# Editing a minibinder against a bacterial Uma2 family endonuclease

An arginine, the first of an adjacent pair in a surface loop, marked the binding site on this target, a bacterial Uma2 family endonuclease or one domain of it. The starting design was a helical minibinder of 86 residues. Structures and binding effects alike were a model's predictions, presumably reasonable but never measured.

Target sequence: MFLAIERHVEANKLGEVFFAPVDVVLDEKNVVQPDLVFVSAANAGLLERRGIIGPPDLLVEIISASSLRRDRYDKRELYARFAVKEYWLADVANRSLEVLTLKPAAYQLLSCATNAGRIRSEVLPGFELDLASLD

Starting binder sequence: STAEEALERQDLSPEEHQEIIDAFKELAKDVDSPEVDEALEELREMARKGDTLFEVNRMPSERIMKSRNPGFIAALLALLEVMRHR

Modelled complex:
């Protein structure tokens, strides 16, 4: 999945992808370490020497049973408050991917797949991923 | 602040840079490709410049995309994992 995102971004010159370890500073009290970050070319001003300062276009989290409530409730609310455009929840154990897109009041489910199926993204125009093609 | 602490952790000492270089040497020791030497030289240059962990991270991320050598890609993925646990 992460390589598919990177290849699409590179091929279409959409911006930059960062894999963990990466710090995203949303404000003085809110710093997160997502598994993947996408920063669009228009948003490149967020990139500084020590990390990403401000809300990126896309954050991806790989969730586990121990982090499920934090990722589905706390981080979802946090990212919406700072206007992160898309938030993806990847669950390796359940072989699922949920793509959440920010609307004026809250995230809405844009695309999801379990075991198989295609997912789409608004911040990655033309991106499609068939979960059946992944390991 | 939380932000200041996170940002300070991005600064690498000369010793920490050397640890990253040494880790990659070990991870890639059996990989026979000029890409290994190129990546090592890039890591050494970043160490000389005093690059941050965030800046160092960009090297393996970019090279994974462009390489066709599975052993080199595996060494870069392992390096990212080492850097993640710092």
């Amino acid at each position: 999945m992460f390589l598919a995102i990177e290849r699409h971004v590179e091929a279409n010159k959409l911006g930059e992808v960062f894999f963990a370890p990466v710090d995203v500073v949303l404000d003085e009290k809110n710093v997160v370490q997502p598994d993947l970050v996408f920063v669009s070319a228009a948003n490149a001003g967020l990139l500084e020497r020590r990390g990403i300062i401000g809300p990126p276009d896309l954050l991806v989290e790989i969730i586990s049973a121990s982090s499920l409530r934090r990722d589905r409730y706390d981080k979802r609310e946090l990212y919406a408050r700072f206007a992160v455009k898309e938030y993806w929840l990847a669950d390796v154990a359940n072989r699922s991917l949920e793509v959440l897109t920010l609307k004026p009041a809250a995230y809405q489910l844009l695309s999801c797949a379990t075991n198989a199926g295609r997912i789409r993204s608004e911040v990655l125009p033309g991106f499609e991923l068939d979960l059946a093609s992944l390991d | 602040s939380t932000a200041e602490e996170a940002l300070e952790r991005q600064d690498l000492s000369p010793e920490e840079h050397q640890e990253i270089i040494d880790a990659f040497k070990e991870l890639a020791k059996d990989v026979d490709s000029p890409e290994v030497d190129e990546a090592l030289e890039e890591l050494r240059e970043m160490a000389r410049k005093g690059d941050t962990l965030f800046e160092v991270n960009r090297m393996p991320s970019e090279r994974i995309m462009k390489s066709r050598n599975p052993g080199f890609i595996a060494a870069l993925l392992a390096l990212l994992e080492v850097m993640r646990h710092r």

Every edit was made in the binder, and each design was compared with the parent sequence, the best one up to that point.

## Design 1: A3I and R84P

A3, in helix 1, lay against target E28 and shared a backbone hydrogen bond with it. R84, in helix 5, touched target A20 and P21 and formed a salt bridge with D35. Together, the edits made the predicted interaction much weaker. No reliable binding mode emerged. Proline may have distorted helix 5, but neither edit was isolated.

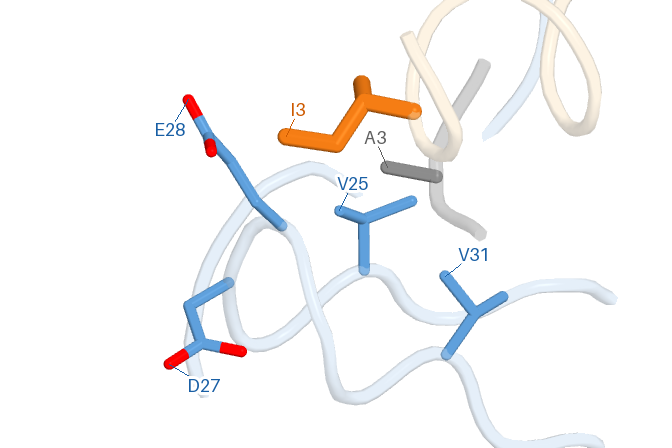
A3I near target V25, D27, E28 and V31, with the old side chain gray, the new one orange and target residues blue. The close-ups each come from a single predicted structure, whose polar contacts are dashed; the text follows the consensus of the predictions, so the two can differ.

## Design 2: L53S and E55Q

In helix 4, L53 had no lasting target contact, while E55 formed a salt bridge with target R49. The predicted verdict was strongly unfavorable. The model could not place the binder reliably. Serine may have removed hydrophobic support within the binder, although the charge at 55 was lost too.

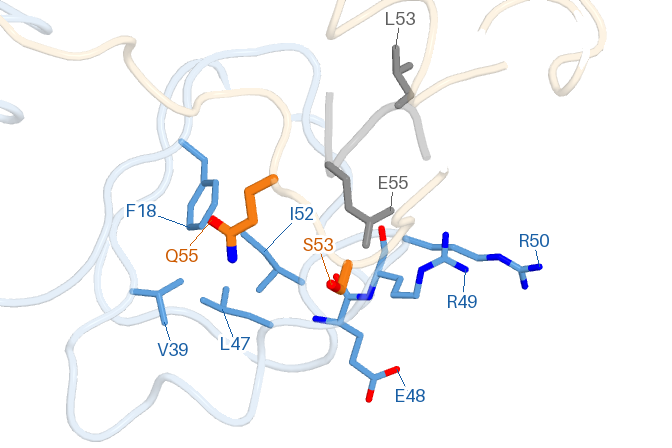
L53S and E55Q, overlaid on the parent pose, near target F18 and L47 to R50.

## Design 3: D11A and R84Q

Loop residue D11 formed a salt bridge with target R50, as R84 did with target D35. The variant was computed to be neutral for binding. A11 lost contact, Q84 touched only target P21, and binder F54 slipped off target R49. Both salt bridges appeared dispensable, perhaps because water competes for exposed charges.

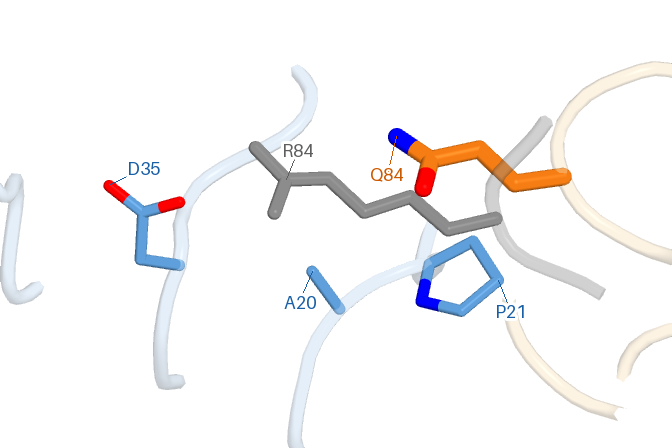
R84Q beside target A20, P21 and D35.

## Design 4: Q10Y

Q10, in helix 1, hydrogen-bonded to target D23 and rested against R50. Following the edit, predicted binding was essentially unaltered. Tyrosine kept both interactions and added packing and backbone hydrogen bonds at target V22 and D23. Binder T2, however, lost target E28, K29 and V31, possibly cancelling the gain.

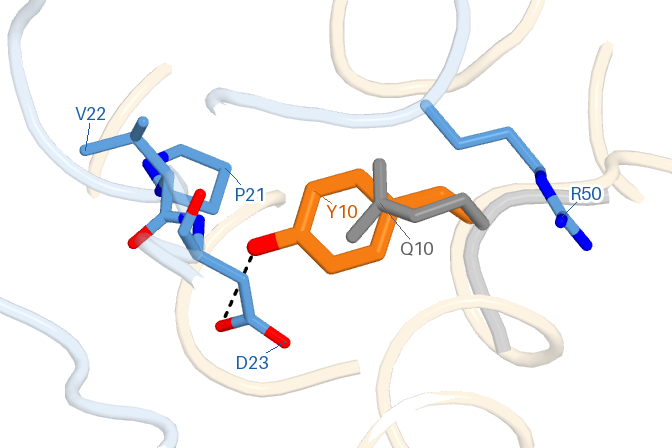
Q10Y among target P21, V22, D23 and R50.

## Design 5: R58Y

R58, in helix 4, formed a salt bridge with target E16 and lay against F18. The variant was predicted to bind far less tightly than the parent sequence. Its placement was uncertain. A rigid, neutral ring probably could not replace a flexible chain that covered the phenylalanine while delivering charge to the glutamate.

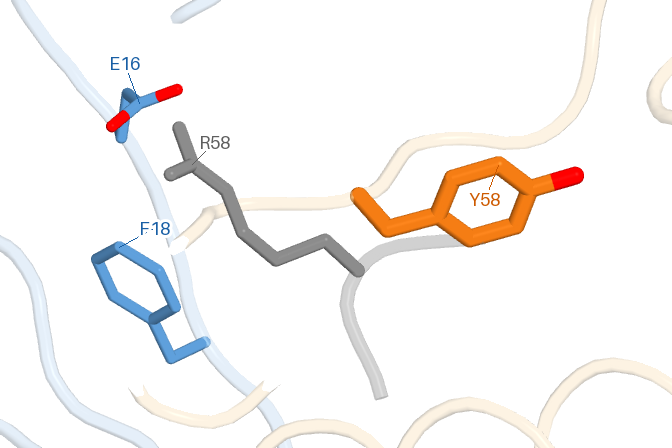
R58Y, overlaid on the parent pose, beside target E16 and F18.

## Design 6: M65R and R68K

M65, in helix 4, touched E6, R7 and E10 on a target helix, while loop residue R68 had no stable contact. Predicted binding surpassed that of the parent sequence, and both edits were carried forward. R65 formed salt bridges with target E6 and E10, whereas K68 stayed out of contact. Matching this acidic patch was the likeliest explanation, although the edits were not separated.

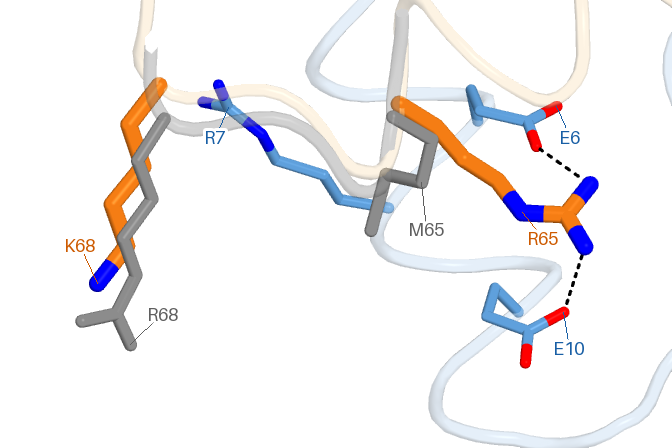
M65R and R68K, with target E6, R7 and E10.

## Design 7: T52E and E55Y

Loop residue T52 rested on target R49 and hydrogen-bonded to its backbone, while E55 paired with its charge. These edits made the modelled interaction much weaker. No dependable arrangement was found. Altering both partners of that arginine may have disrupted the fit around it.

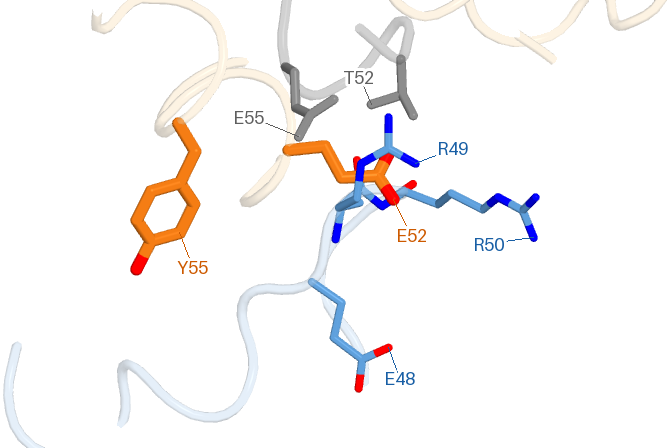
T52E and E55Y, overlaid on the parent pose, near target E48, R49 and R50.

## Design 8: A3R and I64L

A3 adjoined target E28, and I64, in helix 4, touched target F19. The predicted verdict was neutral. R3 added a salt bridge to target E28 and contact with V25, and L64 reached target L3 as well as F19. Binder T2 lost its backbone hydrogen bond to target E28, perhaps offsetting these additions.

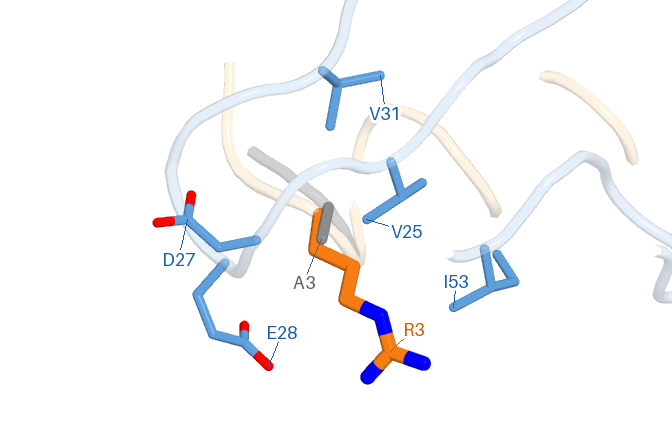
A3R near target V25, D27, E28, V31 and I53.

## Design 9: T52W

T52 held the backbone of target R49 through a hydrogen bond. The edit was computed to be destabilizing for binding. Tryptophan lay against target R49 and R50 but lost that bond. The salt bridge from binder D11 to target R50 and the contact of binder F54 with target R49 also disappeared, suggesting that the large ring crowded the loop.

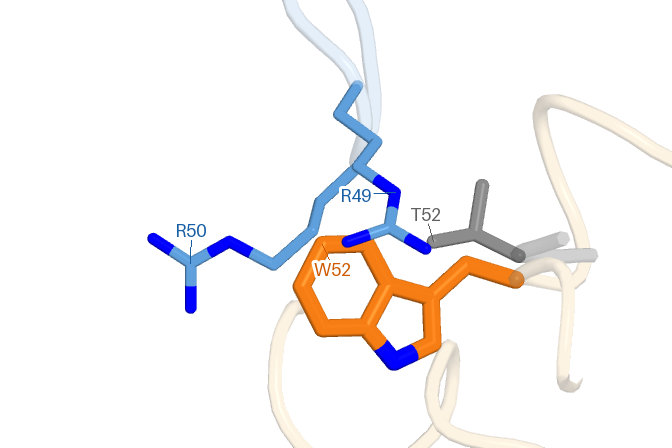
T52W beside target R49 and R50.

## Design 10: L7E and T52Y

L7, in helix 1, made nonpolar contact with target V25 and R50, while T52 sat against target R49. Following these edits, predicted binding was sharply reduced. The complex could not be modelled reliably. Another ring at 52 may have repeated the difficulty with tryptophan, but a contribution from L7E could not be excluded.

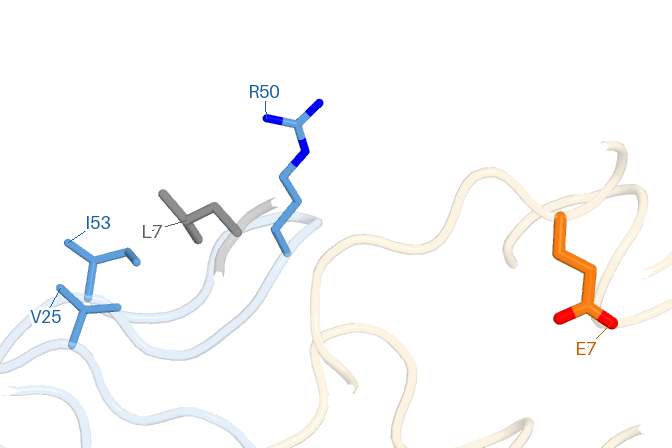
L7E, overlaid on the parent pose, near target V25, R50 and I53.

## Design 11: E55Q

E55 leaned on target R49 and formed a salt bridge with it. The variant was predicted to bind about as tightly as the parent sequence. Glutamine kept the packing without the charge, although binder F54 lost touch with target R49. The salt bridge thus seemed optional, pointing to L53S, alone or in combination, as the problem in design 2.

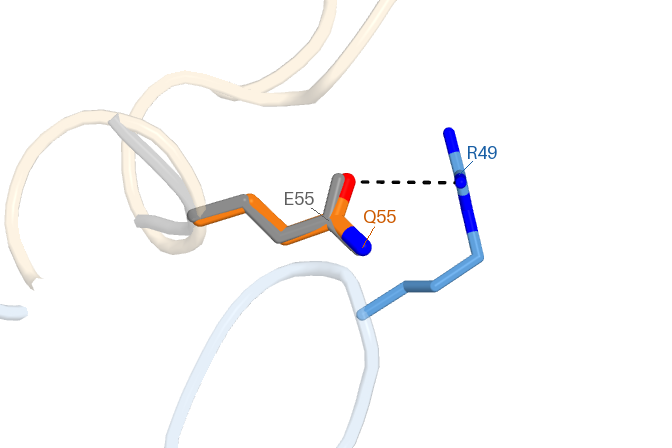
E55Q beside target R49.

## Design 12: G50N

Binder G50, in the loop before helix 4, hydrogen-bonded through its backbone to target R49. Predicted binding trailed far behind that of the parent sequence. The model settled on no trustworthy placement. Glycine permits unusually tight turns, and this loop may have needed that freedom.

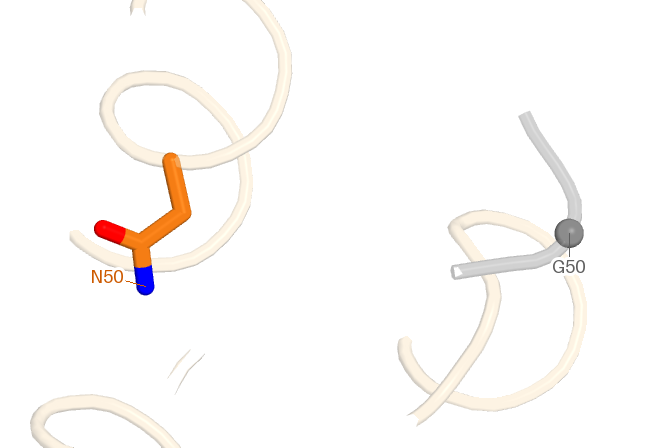
G50N, overlaid on the parent pose, with no target residue close enough to draw.

## Design 13: P60I

P60, within helix 4, had no persistent target contact. The edit made the predicted interaction much stronger and was carried forward. Isoleucine also stayed clear of the target, but binder I64, R65 and S67 gained backbone hydrogen bonds to target R7. Proline interrupts helical hydrogen bonding, so its removal may have let the end of the helix settle against that arginine.

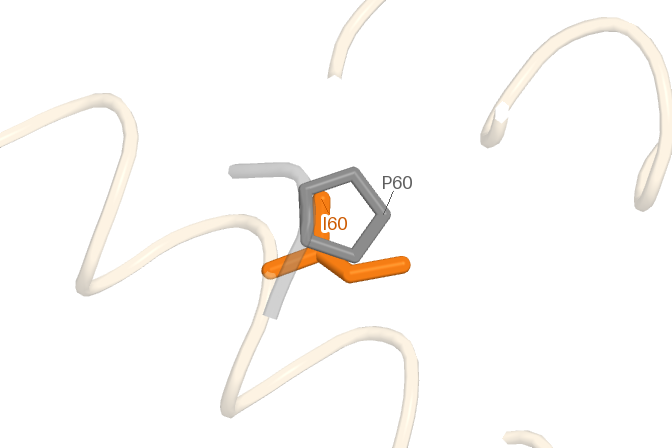
P60I, with no target residue close enough to draw.

## Design 14: R58K and K66M

R58 paired with target E16 and now touched both F18 and L47, while K66, in helix 4, only grazed target E10. The predicted verdict was unfavorable. K58 kept the salt bridge and the F18 contact but lost target L47, and M66 made no lasting contact. Arginine's broader tip may have fitted better, though removing a positive charge near target E10 could also have mattered.

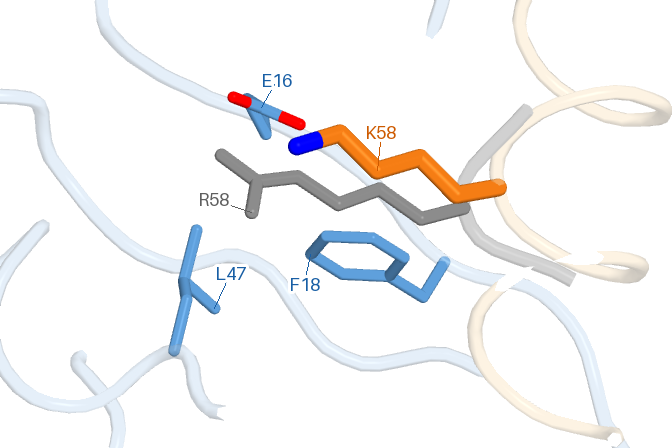
R58K beside target E16, F18 and L47.

## Design 15: L7E and E55A

L7 rested on target V25, R50 and I53, and E55 paired with target R49. The combination was computed to be neutral for binding. E7 traded the V25 and I53 contacts for a salt bridge and a backbone hydrogen bond to target R50. A55 only brushed target R49, and binder T2 lost its contacts. The tolerance of L7E cast further suspicion on T52Y in design 10, although the parent sequence had since changed.

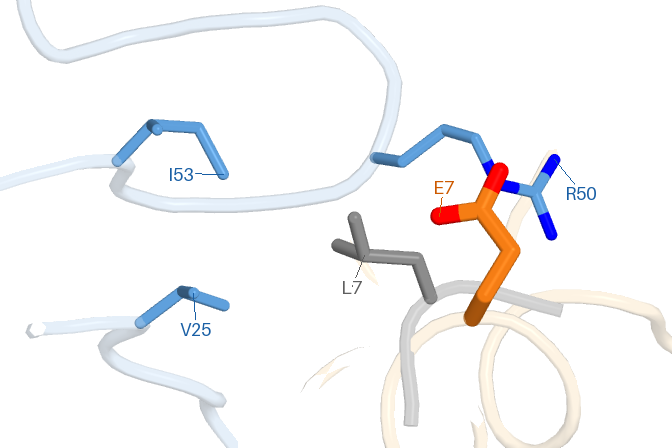
L7E among target V25, R50 and I53.

## Design 16: D11E and E55R

D11 formed a salt bridge with target R50, and E55 with target R49. Following the edits, predicted binding was largely unaltered. R55 scarcely reached target R49, but E11 paired with it instead, and binder E4 and E8 engaged target R50. Acidic residues in and near helix 1 apparently compensated for the charge reversal.

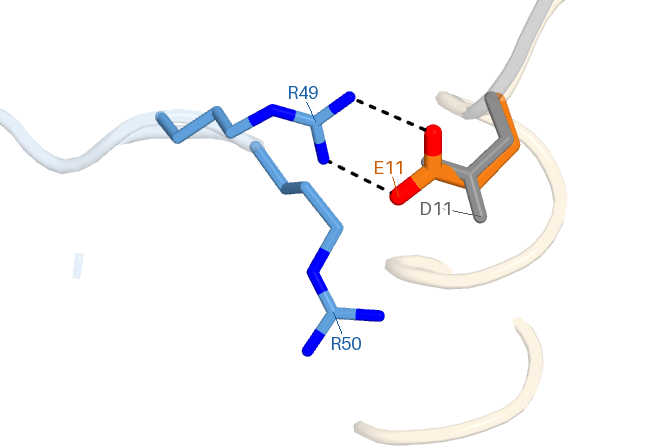
D11E beside target R49 and R50.

## What the predictions favored

The best sequence overall was design 13, carrying P60I, M65R and R68K. It was predicted to bind far better than the starting design, with a confidently modelled interface.

Final binder sequence: STAEEALERQDLSPEEHQEIIDAFKELAKDVDSPEVDEALEELREMARKGDTLFEVNRMISERIRKSKNPGFIAALLALLEVMRHR

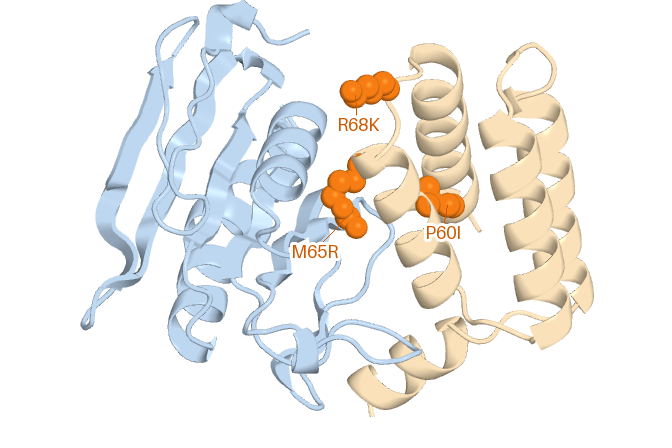
The final complex, with the target pale blue, the binder pale orange and side chains changed from the start shown as orange spheres.

Helix 4 and its preceding loop carried the center of the interface. Binder F54, never edited, nestled among target F18, V22 and the loop from E48 to I52, while N57 hydrogen-bonded to the backbone of target F19 and P21. Binder I64, L77, L80 and M83 gave hydrophobic cover to those last two residues.

The predictions favored glycine at binder position 50 and a small hydrogen-bonding threonine at 52, both facing target R49. They favored arginine at 58 against target E16, F18 and L47, and probably arginine at 65 for target E6 and E10. Isoleucine was preferred to proline at 60, with the binder backbone further along engaging target R7.

Positions 3, 7, 10, 11, 55 and 84 each accepted a substitution, and their salt bridges, whether added or removed, made little predicted difference. The changes to avoid were rings at 52 or 58, asparagine at 50 and, less certainly, serine at 53 or proline at 84.